# Residue replacements in a nanobody designed against a DnaA-like protein

The target is a DnaA-like protein, or possibly a single domain of one, and the binder is a nanobody (VHH). Residues are numbered sequentially along each chain, not by an antibody scheme.

Target sequence: MSKVEEFYRRVISIACEVCEVDPIMMFSCKREKYVDARNLVIMNLTMKGYTDTVISELTGLTRQAVNYVRNTFPSKYNRSWMLITYQQQISNELAKD

Starting nanobody: QVQLVESGGGLVRPGGSLRLSCAASGSTISDYILGWYRQAPGKQRELVARIGVIGRTKYADSVKGRFTISRDNAKNAVYLQMNSLKPEDTAVYYCNAYDYVPGVKQYWGQGTQVTVSS

Folding the sequences together gives this model.
Amino acid sequence: MSKVEEFYRRVISIACEVCEVDPIMMFSCKREKYVDARNLVIMNLTMKGYTDTVISELTGLTRQAVNYVRNTFPSKYNRSWMLITYQQQISNELAKD
Amino acid sequence: QVQLVESGGGLVRPGGSLRLSCAASGSTISDYILGWYRQAPGKQRELVARIGVIGRTKYADSVKGRFTISRDNAKNAVYLQMNSLKPEDTAVYYCNAYDYVPGVKQYWGQGTQVTVSS
Repeated sequence: MSKVEEFYRRVISIACEVCEVDPIMMFSCKREKYVDARNLVIMNLTMKGYTDTVISELTGLTRQAVNYVRNTFPSKYNRSWMLITYQQQISNELAKD
Repeated sequence: QVQLVESGGGLVRPGGSLRLSCAASGSTISDYILGWYRQAPGKQRELVARIGVIGRTKYADSVKGRFTISRDNAKNAVYLQMNSLKPEDTAVYYCNAYDYVPGVKQYWGQGTQVTVSS
């Protein structure tokens, strides 16, 4: 889990910064800005090839919540210039590794 | 586990400057969101400045234009340059790091006293 945890730490820290959300509230705030930031994190973990079980363990979300996001968020993402722009920034920072 | 140790506090006159340093050990800080908080007697701890992994910064309104946060990942350190100090800046200043592996954790230093007084 060490490499998996390192990747997760980097993704969530970058996503917090890019999406301009408060780190302490990353998983507790229900506002759309925070929901979107969390969902971008889940999307990046999914693209890395992690299972719903691993993502659940990393984030503390239920497997059902992870599965729901994986199945529903792509539709919102693909319609949002803002989210696509945020993901481009996240991807650019991740590529620097 | 990350350990944080602040230094650079002291007594300074209004209008003066101080530079706070925070040395990290136990882990490299390159993937951590870092910050400075302060707590005056009888008040709640408040965010002063935060710096992200990319390097974007956020400041409390009360310190904008006067304080500058920076990070040096090679030295495993974060800094707070404090200029144009006011008596209202008197507080214990704490270095902070955020981690999400697993669960949300905040790592805190023990603090350094800054006193701005005639």

The site is mostly helical. It combines a largely nonpolar patch (target Y8, I12, C16, M26 and F27, with P23 and I24 from a loop), the basic residues R9 and R10, and the acidic residues E17, D22 and E93. Of the nanobody's binding loops, CDR1 meets the basic residues, CDR2 the acidic ones, and CDR3 most of the nonpolar patch.

All structures and binding effects are computed rather than measured. Each trial modifies the current lead, the best design so far, and is compared with it.

## Trial 1: D99P

What D99P does to predicted binding, relative to the starting design, is reduce it sharply. In CDR3, D99 forms a salt bridge with target R9, whereas the proline variant cannot be placed reliably on the target. Proline removes the charge and restricts the backbone, and either effect could be responsible. The starting design remains the current lead.

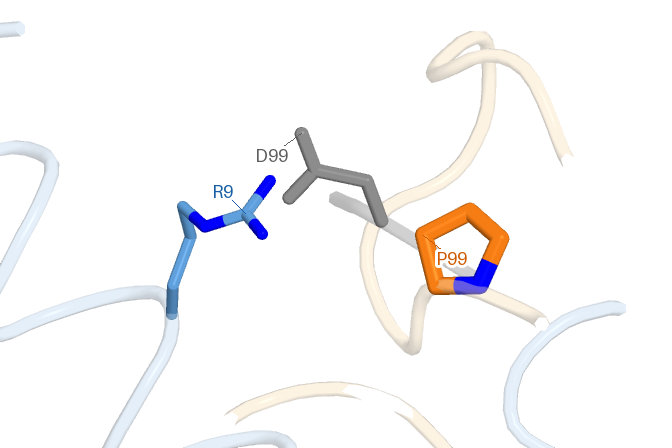
D99P beside target R9, with the old side chain in gray, the new one in orange and the target in blue. Here and below, any dashes link polar atoms that lie close in one sampled model; the text counts only contacts that most of the models share.

## Trial 2: Y98R

What Y98R does, basically, is weaken modelled binding. The CDR3 tyrosine rests against target P23 and I24, but arginine finds no stable partner, probably because a charged side chain suits this nonpolar surface poorly. Binder Y100 and P102 gain contact with target S13 and F27, respectively, while CDR1 loses contacts with target R9 and S13. Y98 is retained.

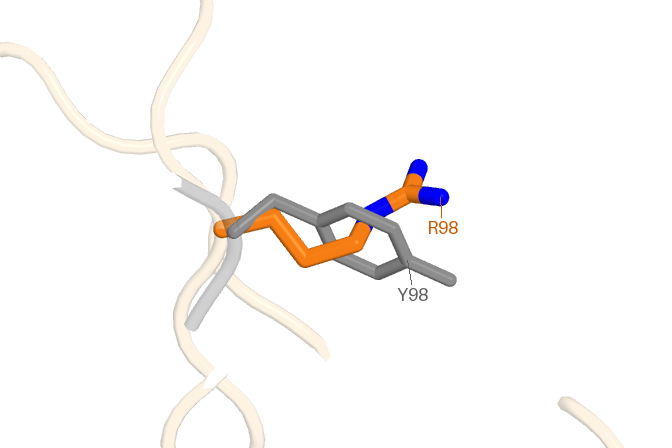
Y98R, with the previous binder superimposed on the new pose.

## Trial 3: R50Y

Were the binder to take on R50Y, the expected result would be a loss of binding strength. In CDR2, R50 pairs with target D22 and lies against P23. Tyrosine preserves the P23 contact but cannot form the salt bridge, which suggests that the charge pair matters. The replacement is dropped.

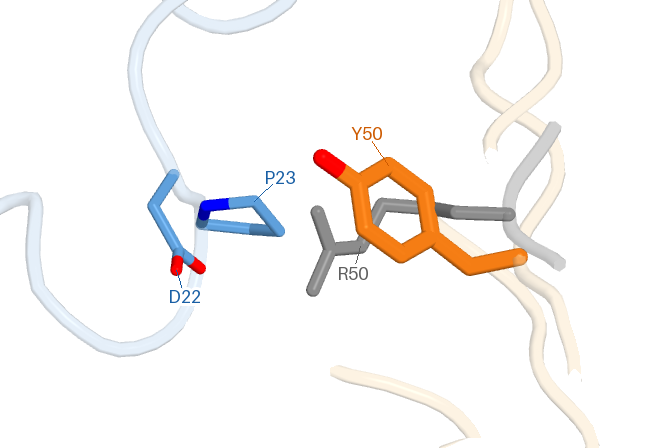
R50Y with target D22 and P23.

## Trial 4: Y100F

Relative to the current lead, Y100F improves predicted binding. In CDR3, Y100 sits among target Y8, I12, C16, P23, M26 and F27 and hydrogen-bonds to the P23 backbone. Phenylalanine keeps the contacts with I12, C16, P23 and M26 and gives up the rest, so the contacts alone do not explain the gain. One possibility is that burying a hydroxyl here costs more than its hydrogen bond returns. The Y100F variant becomes the current lead.

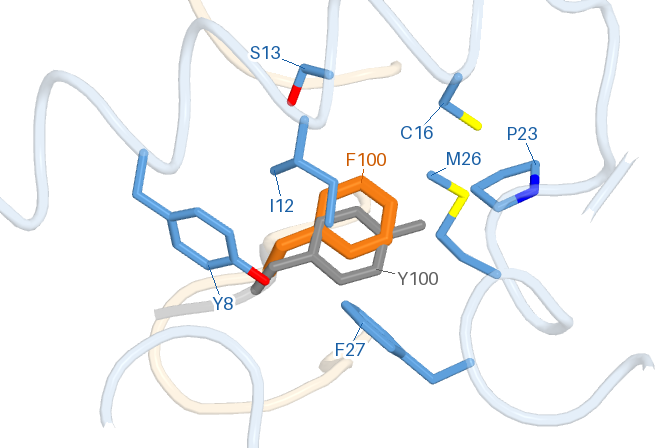
Y100F among target Y8, I12, S13, C16, P23, M26 and F27.

## Trial 5: I54V

In essence, I54V lowers computed affinity. In CDR2, I54 touches target E17 and E93 and makes a backbone hydrogen bond to E17. Valine, one carbon smaller, retains all of this and also touches target I14, leaving no evident cause for the decline. I54 stays.

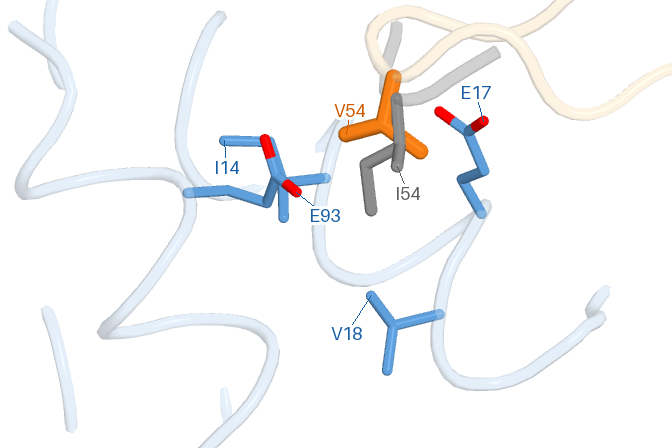
I54V with target I14, E17, V18 and E93.

## Trial 6: F100N

Were the binder to adopt F100N, predicted binding would fall steeply. Whereas the ring reaches target I12, C16, P23 and M26, asparagine reaches only I12. Binder I33 also parts from target S13, and binder V101 from target E5. A small polar amide probably leaves the nonpolar patch poorly covered. The current lead is unchanged.

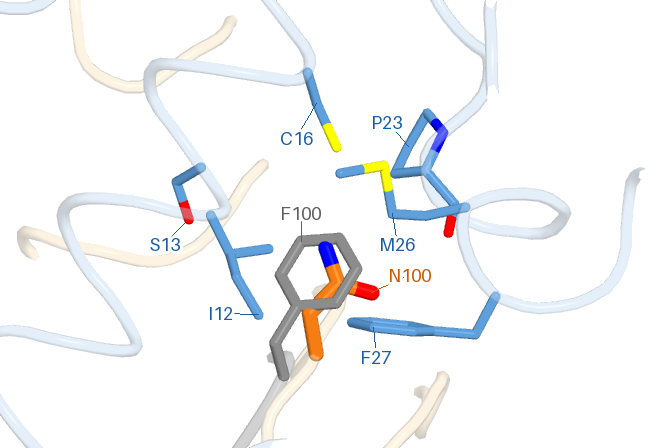
F100N with target I12, S13, C16, P23, M26 and F27.

## Trial 7: F100I

What F100I does to modelled binding is reduce it greatly. Isoleucine still meets target I12, C16 and P23, exchanging M26 for F27, and binder Y98 gains hydrogen bonds to the target backbone at P23 and I24. However, binder R50 loses its salt bridge to target D22, and binder D31 and I33 lose packing against target R10 and S13, respectively.

Hydrophobicity alone appears insufficient: a branched side chain may seat the nanobody differently from a flat ring. F100 is kept.

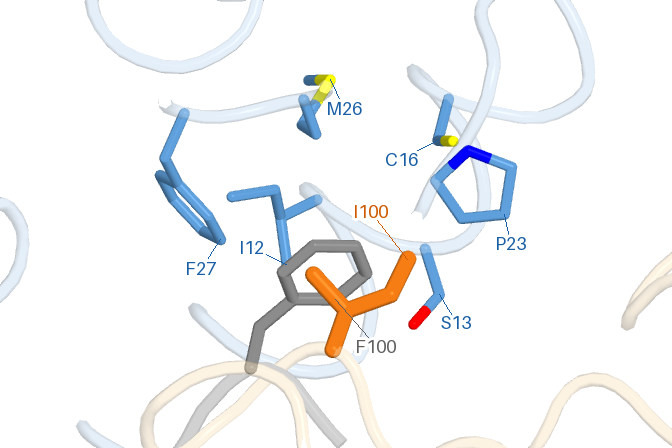
F100I with target I12, S13, C16, P23, M26 and F27.

## Trial 8: I54K

The basic effect of I54K is a large drop in predicted binding. Isoleucine lies against target E17 and E93, which might seem natural partners for lysine, yet the variant has no dependable binding geometry. With no new contacts to inspect, the cause is uncertain, although the position may need a compact nonpolar shape. The replacement is discarded.

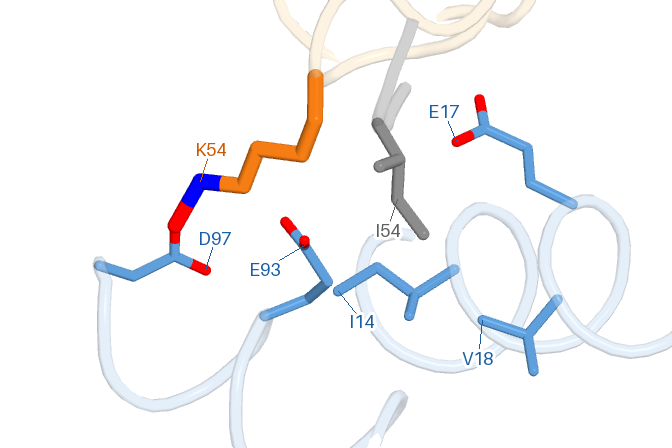
I54K with target I14, E17, V18, E93 and D97.

## Trial 9: Y98S

With Y98S, the binder would be expected to bind much more weakly. Tyrosine covers target P23 and I24, while the serine variant's position on the target is uncertain. Serine is plausibly too small and polar for that surface, which, together with Y98R, points to a need for nonpolar bulk. The current lead stands.

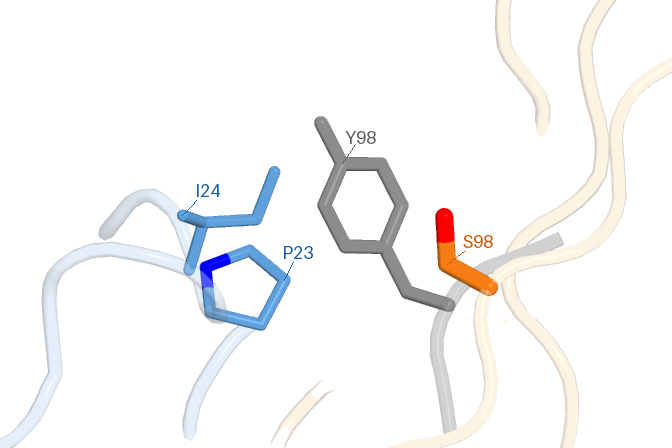
Y98S with target P23 and I24.

## Trial 10: R50P

Compared with the current lead, R50P cuts computed binding severely. The salt bridge to target D22 and the contact with P23 both disappear, and proline makes no lasting contact in their place. It may also distort the strand leading into CDR2. R50 is retained.

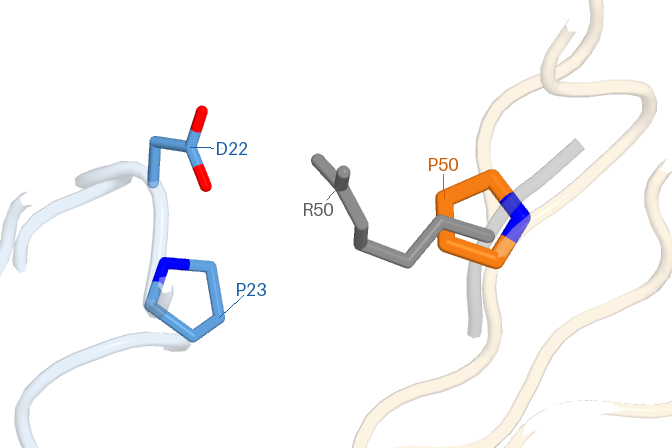
R50P with target D22 and P23.

## Trial 11: G52S

What G52S does, in short, is weaken predicted binding drastically. In CDR2, G52 only grazes target E17, yet serine leaves the complex without a reliable arrangement. Glycine may permit a backbone shape or a close approach that lets binder residues 53 to 56 hydrogen-bond to target E17. The glycine stays.

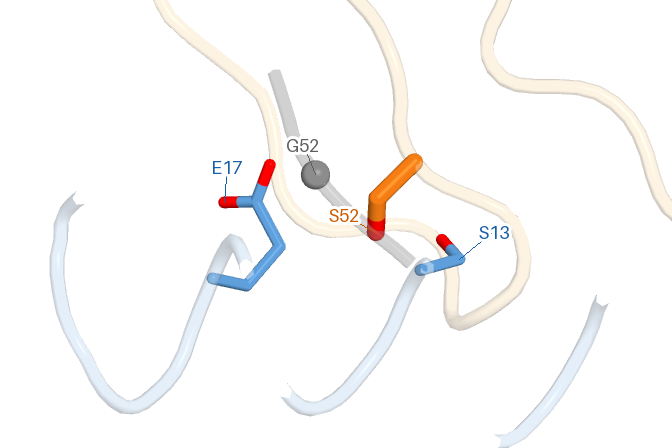
G52S with target S13 and E17.

## Trial 12: R50H and G52S

Were the binder to take on both R50H and G52S, the result would be a large predicted loss of binding. The variant cannot be positioned with confidence. Histidine, shorter than arginine and mostly neutral, is unlikely to preserve the salt bridge to target D22, and serine again adds bulk near target E17. Because G52S alone has a similar outcome, the effect of R50H cannot be separated. Neither is kept.

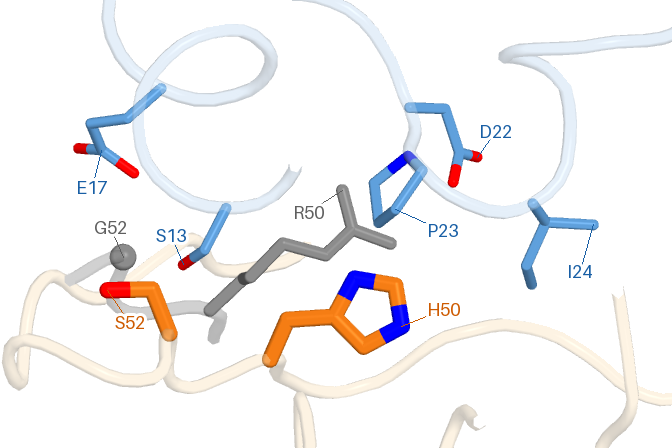
R50H and G52S with target S13, E17, D22, P23 and I24.

## Trial 13: R56G

What R56G does to expected binding is reduce it. In CDR2, R56 makes a backbone hydrogen bond to target E17, leans on that residue and hydrogen-bonds to target Q89. Glycine preserves only the backbone bond, so the arginine side chain appears to contribute, although added loop flexibility could also play a part. R56 remains.

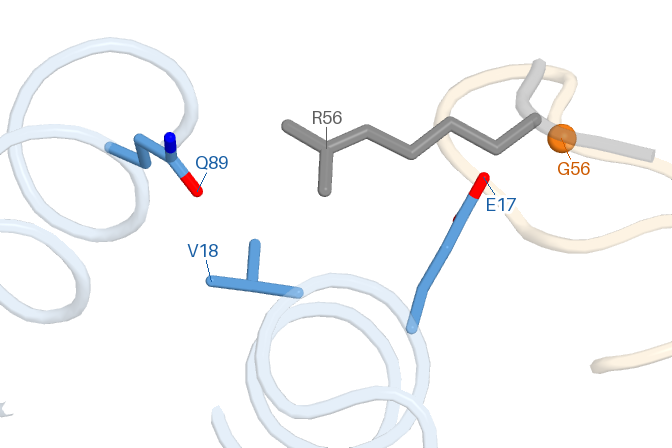
R56G with target E17, V18 and Q89.

## Trial 14: I33L and G55D

Together, I33L and G55D lower modelled binding by a wide margin. In the current lead, I33 of CDR1 touches target S13 and P23, and G55 of CDR2 makes a backbone hydrogen bond to target E17. The variant yields no trustworthy placement. Aspartate could be repelled by E17, or leucine could fit less well, but neither replacement is tested alone. Both are dropped.

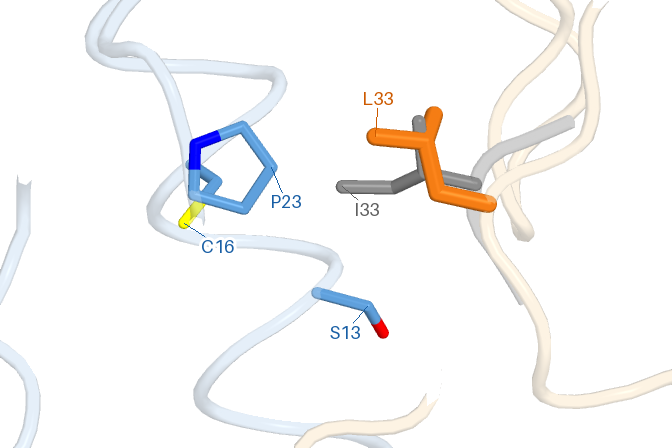
I33L with target S13, C16 and P23.

## Trial 15: V101I

Were the binder to carry V101I, the result would be an improvement in predicted binding. Both side chains contact target E5, Y8 and R9, and the differences arise elsewhere. Binder Y32 gains a hydrogen bond to target R9, the backbone of binder F100 bonds to target Y8, and binder G103 bonds backbone to backbone with target T59. The larger side chain may settle CDR3 into a position that favors these bonds. V101I joins Y100F in the current lead.

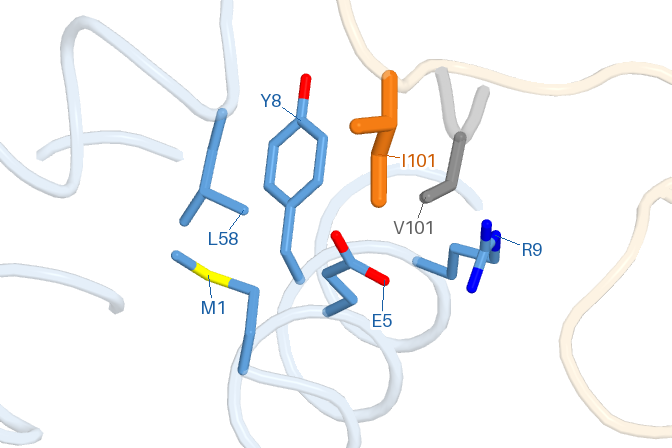
V101I with target M1, E5, Y8, R9 and L58.

## Trial 16: Y98L and P102E

What Y98L and P102E do to computed binding, relative to the current lead, is improve it greatly. Leucine maintains the contacts of tyrosine with target P23 and I24. Binder P102 only skims target residues E57 to G60, whereas E102 forms a backbone-to-backbone hydrogen bond with target L58. Unlike proline, glutamate has a backbone NH to donate, which may matter more than its charge.

Elsewhere, binder D99 gains packing against target R9, and binder F100 exchanges target M26 for F27. Target R9 loses its hydrogen bond with binder Y32 and its contact with binder I101. The gain cannot be assigned to either replacement alone, and both enter the current lead.

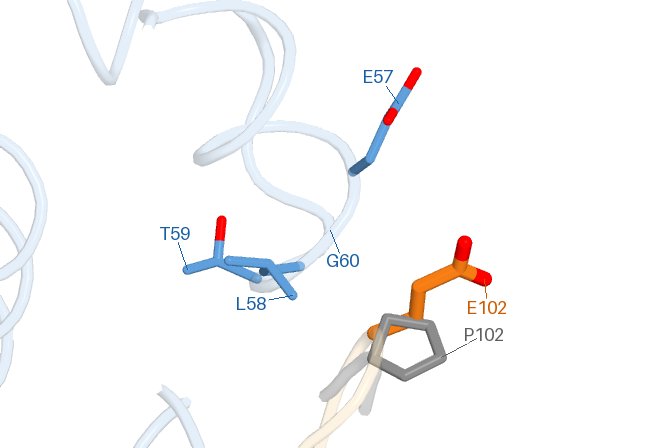
P102E with target E57, L58, T59 and G60.

## Trial 17: I54R

What I54R does, basically, is reduce predicted binding sharply. Arginine gives up isoleucine's contacts with target E17. Instead it touches target I14 and E93, bonds to the E93 backbone and forms salt bridges with E93 and D97, while coming close to the like-charged target R10.

Binder F100 and I101 regain contact with target M26 and R9, respectively, but binder V53 leaves target I14, and binder G55 and R56 lose their backbone bonds to target E17. The new salt bridges apparently cannot offset the likely repulsion and the loosened hold on E17. The replacement is not adopted.

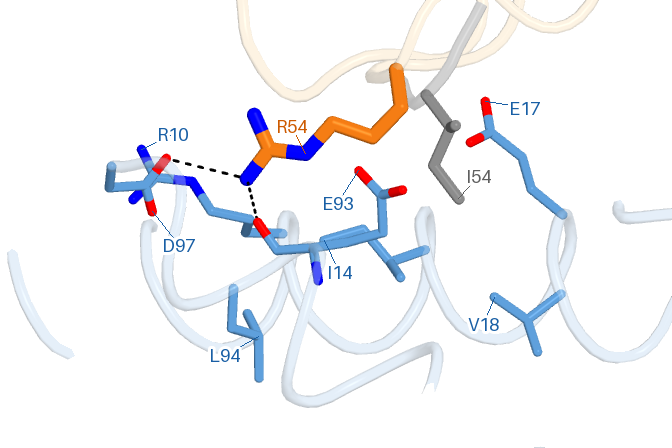
I54R with target R10, I14, E17, V18, E93, L94 and D97.

## The design carrying Y98L, Y100F, V101I and P102E

The best design overall comes from trial 16, and all its replacements lie in CDR3. Its predicted binding is far better than that of the starting nanobody, and its interface is modelled with confidence.

Final nanobody: QVQLVESGGGLVRPGGSLRLSCAASGSTISDYILGWYRQAPGKQRELVARIGVIGRTKYADSVKGRFTISRDNAKNAVYLQMNSLKPEDTAVYYCNALDFIEGVKQYWGQGTQVTVSS

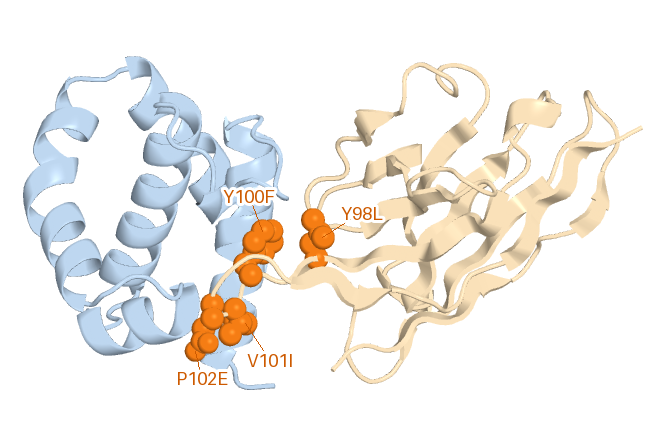
The whole final complex, with the target in pale blue, the binder in pale orange and side chains that differ from the start as orange spheres.

## What the target wants from a binder

In CDR3, the predictions favor nonpolar side chains of the appropriate shape: phenylalanine at 100 against target I12, C16 and P23, isoleucine at 101 against target E5 and Y8, and a sizeable hydrophobic residue at 98 over target P23 and I24. Leucine at 98 does best in combination with glutamate at 102, whose backbone bonds to target L58.

Around this core, they favor keeping the salt bridges from binder D99 to target R9 and from binder R50 to target D22. They also favor a CDR2 whose backbone holds target E17, with glycine at 52, isoleucine at 54 and arginine at 56.

The predictions disfavor arginine or serine at 98, asparagine or isoleucine at 100, proline at 99, tyrosine or proline at 50, serine at 52, glycine at 56, and I33L combined with G55D. At 54, even valine is unfavorable, and positive charge is much more so despite the acidic target residues nearby.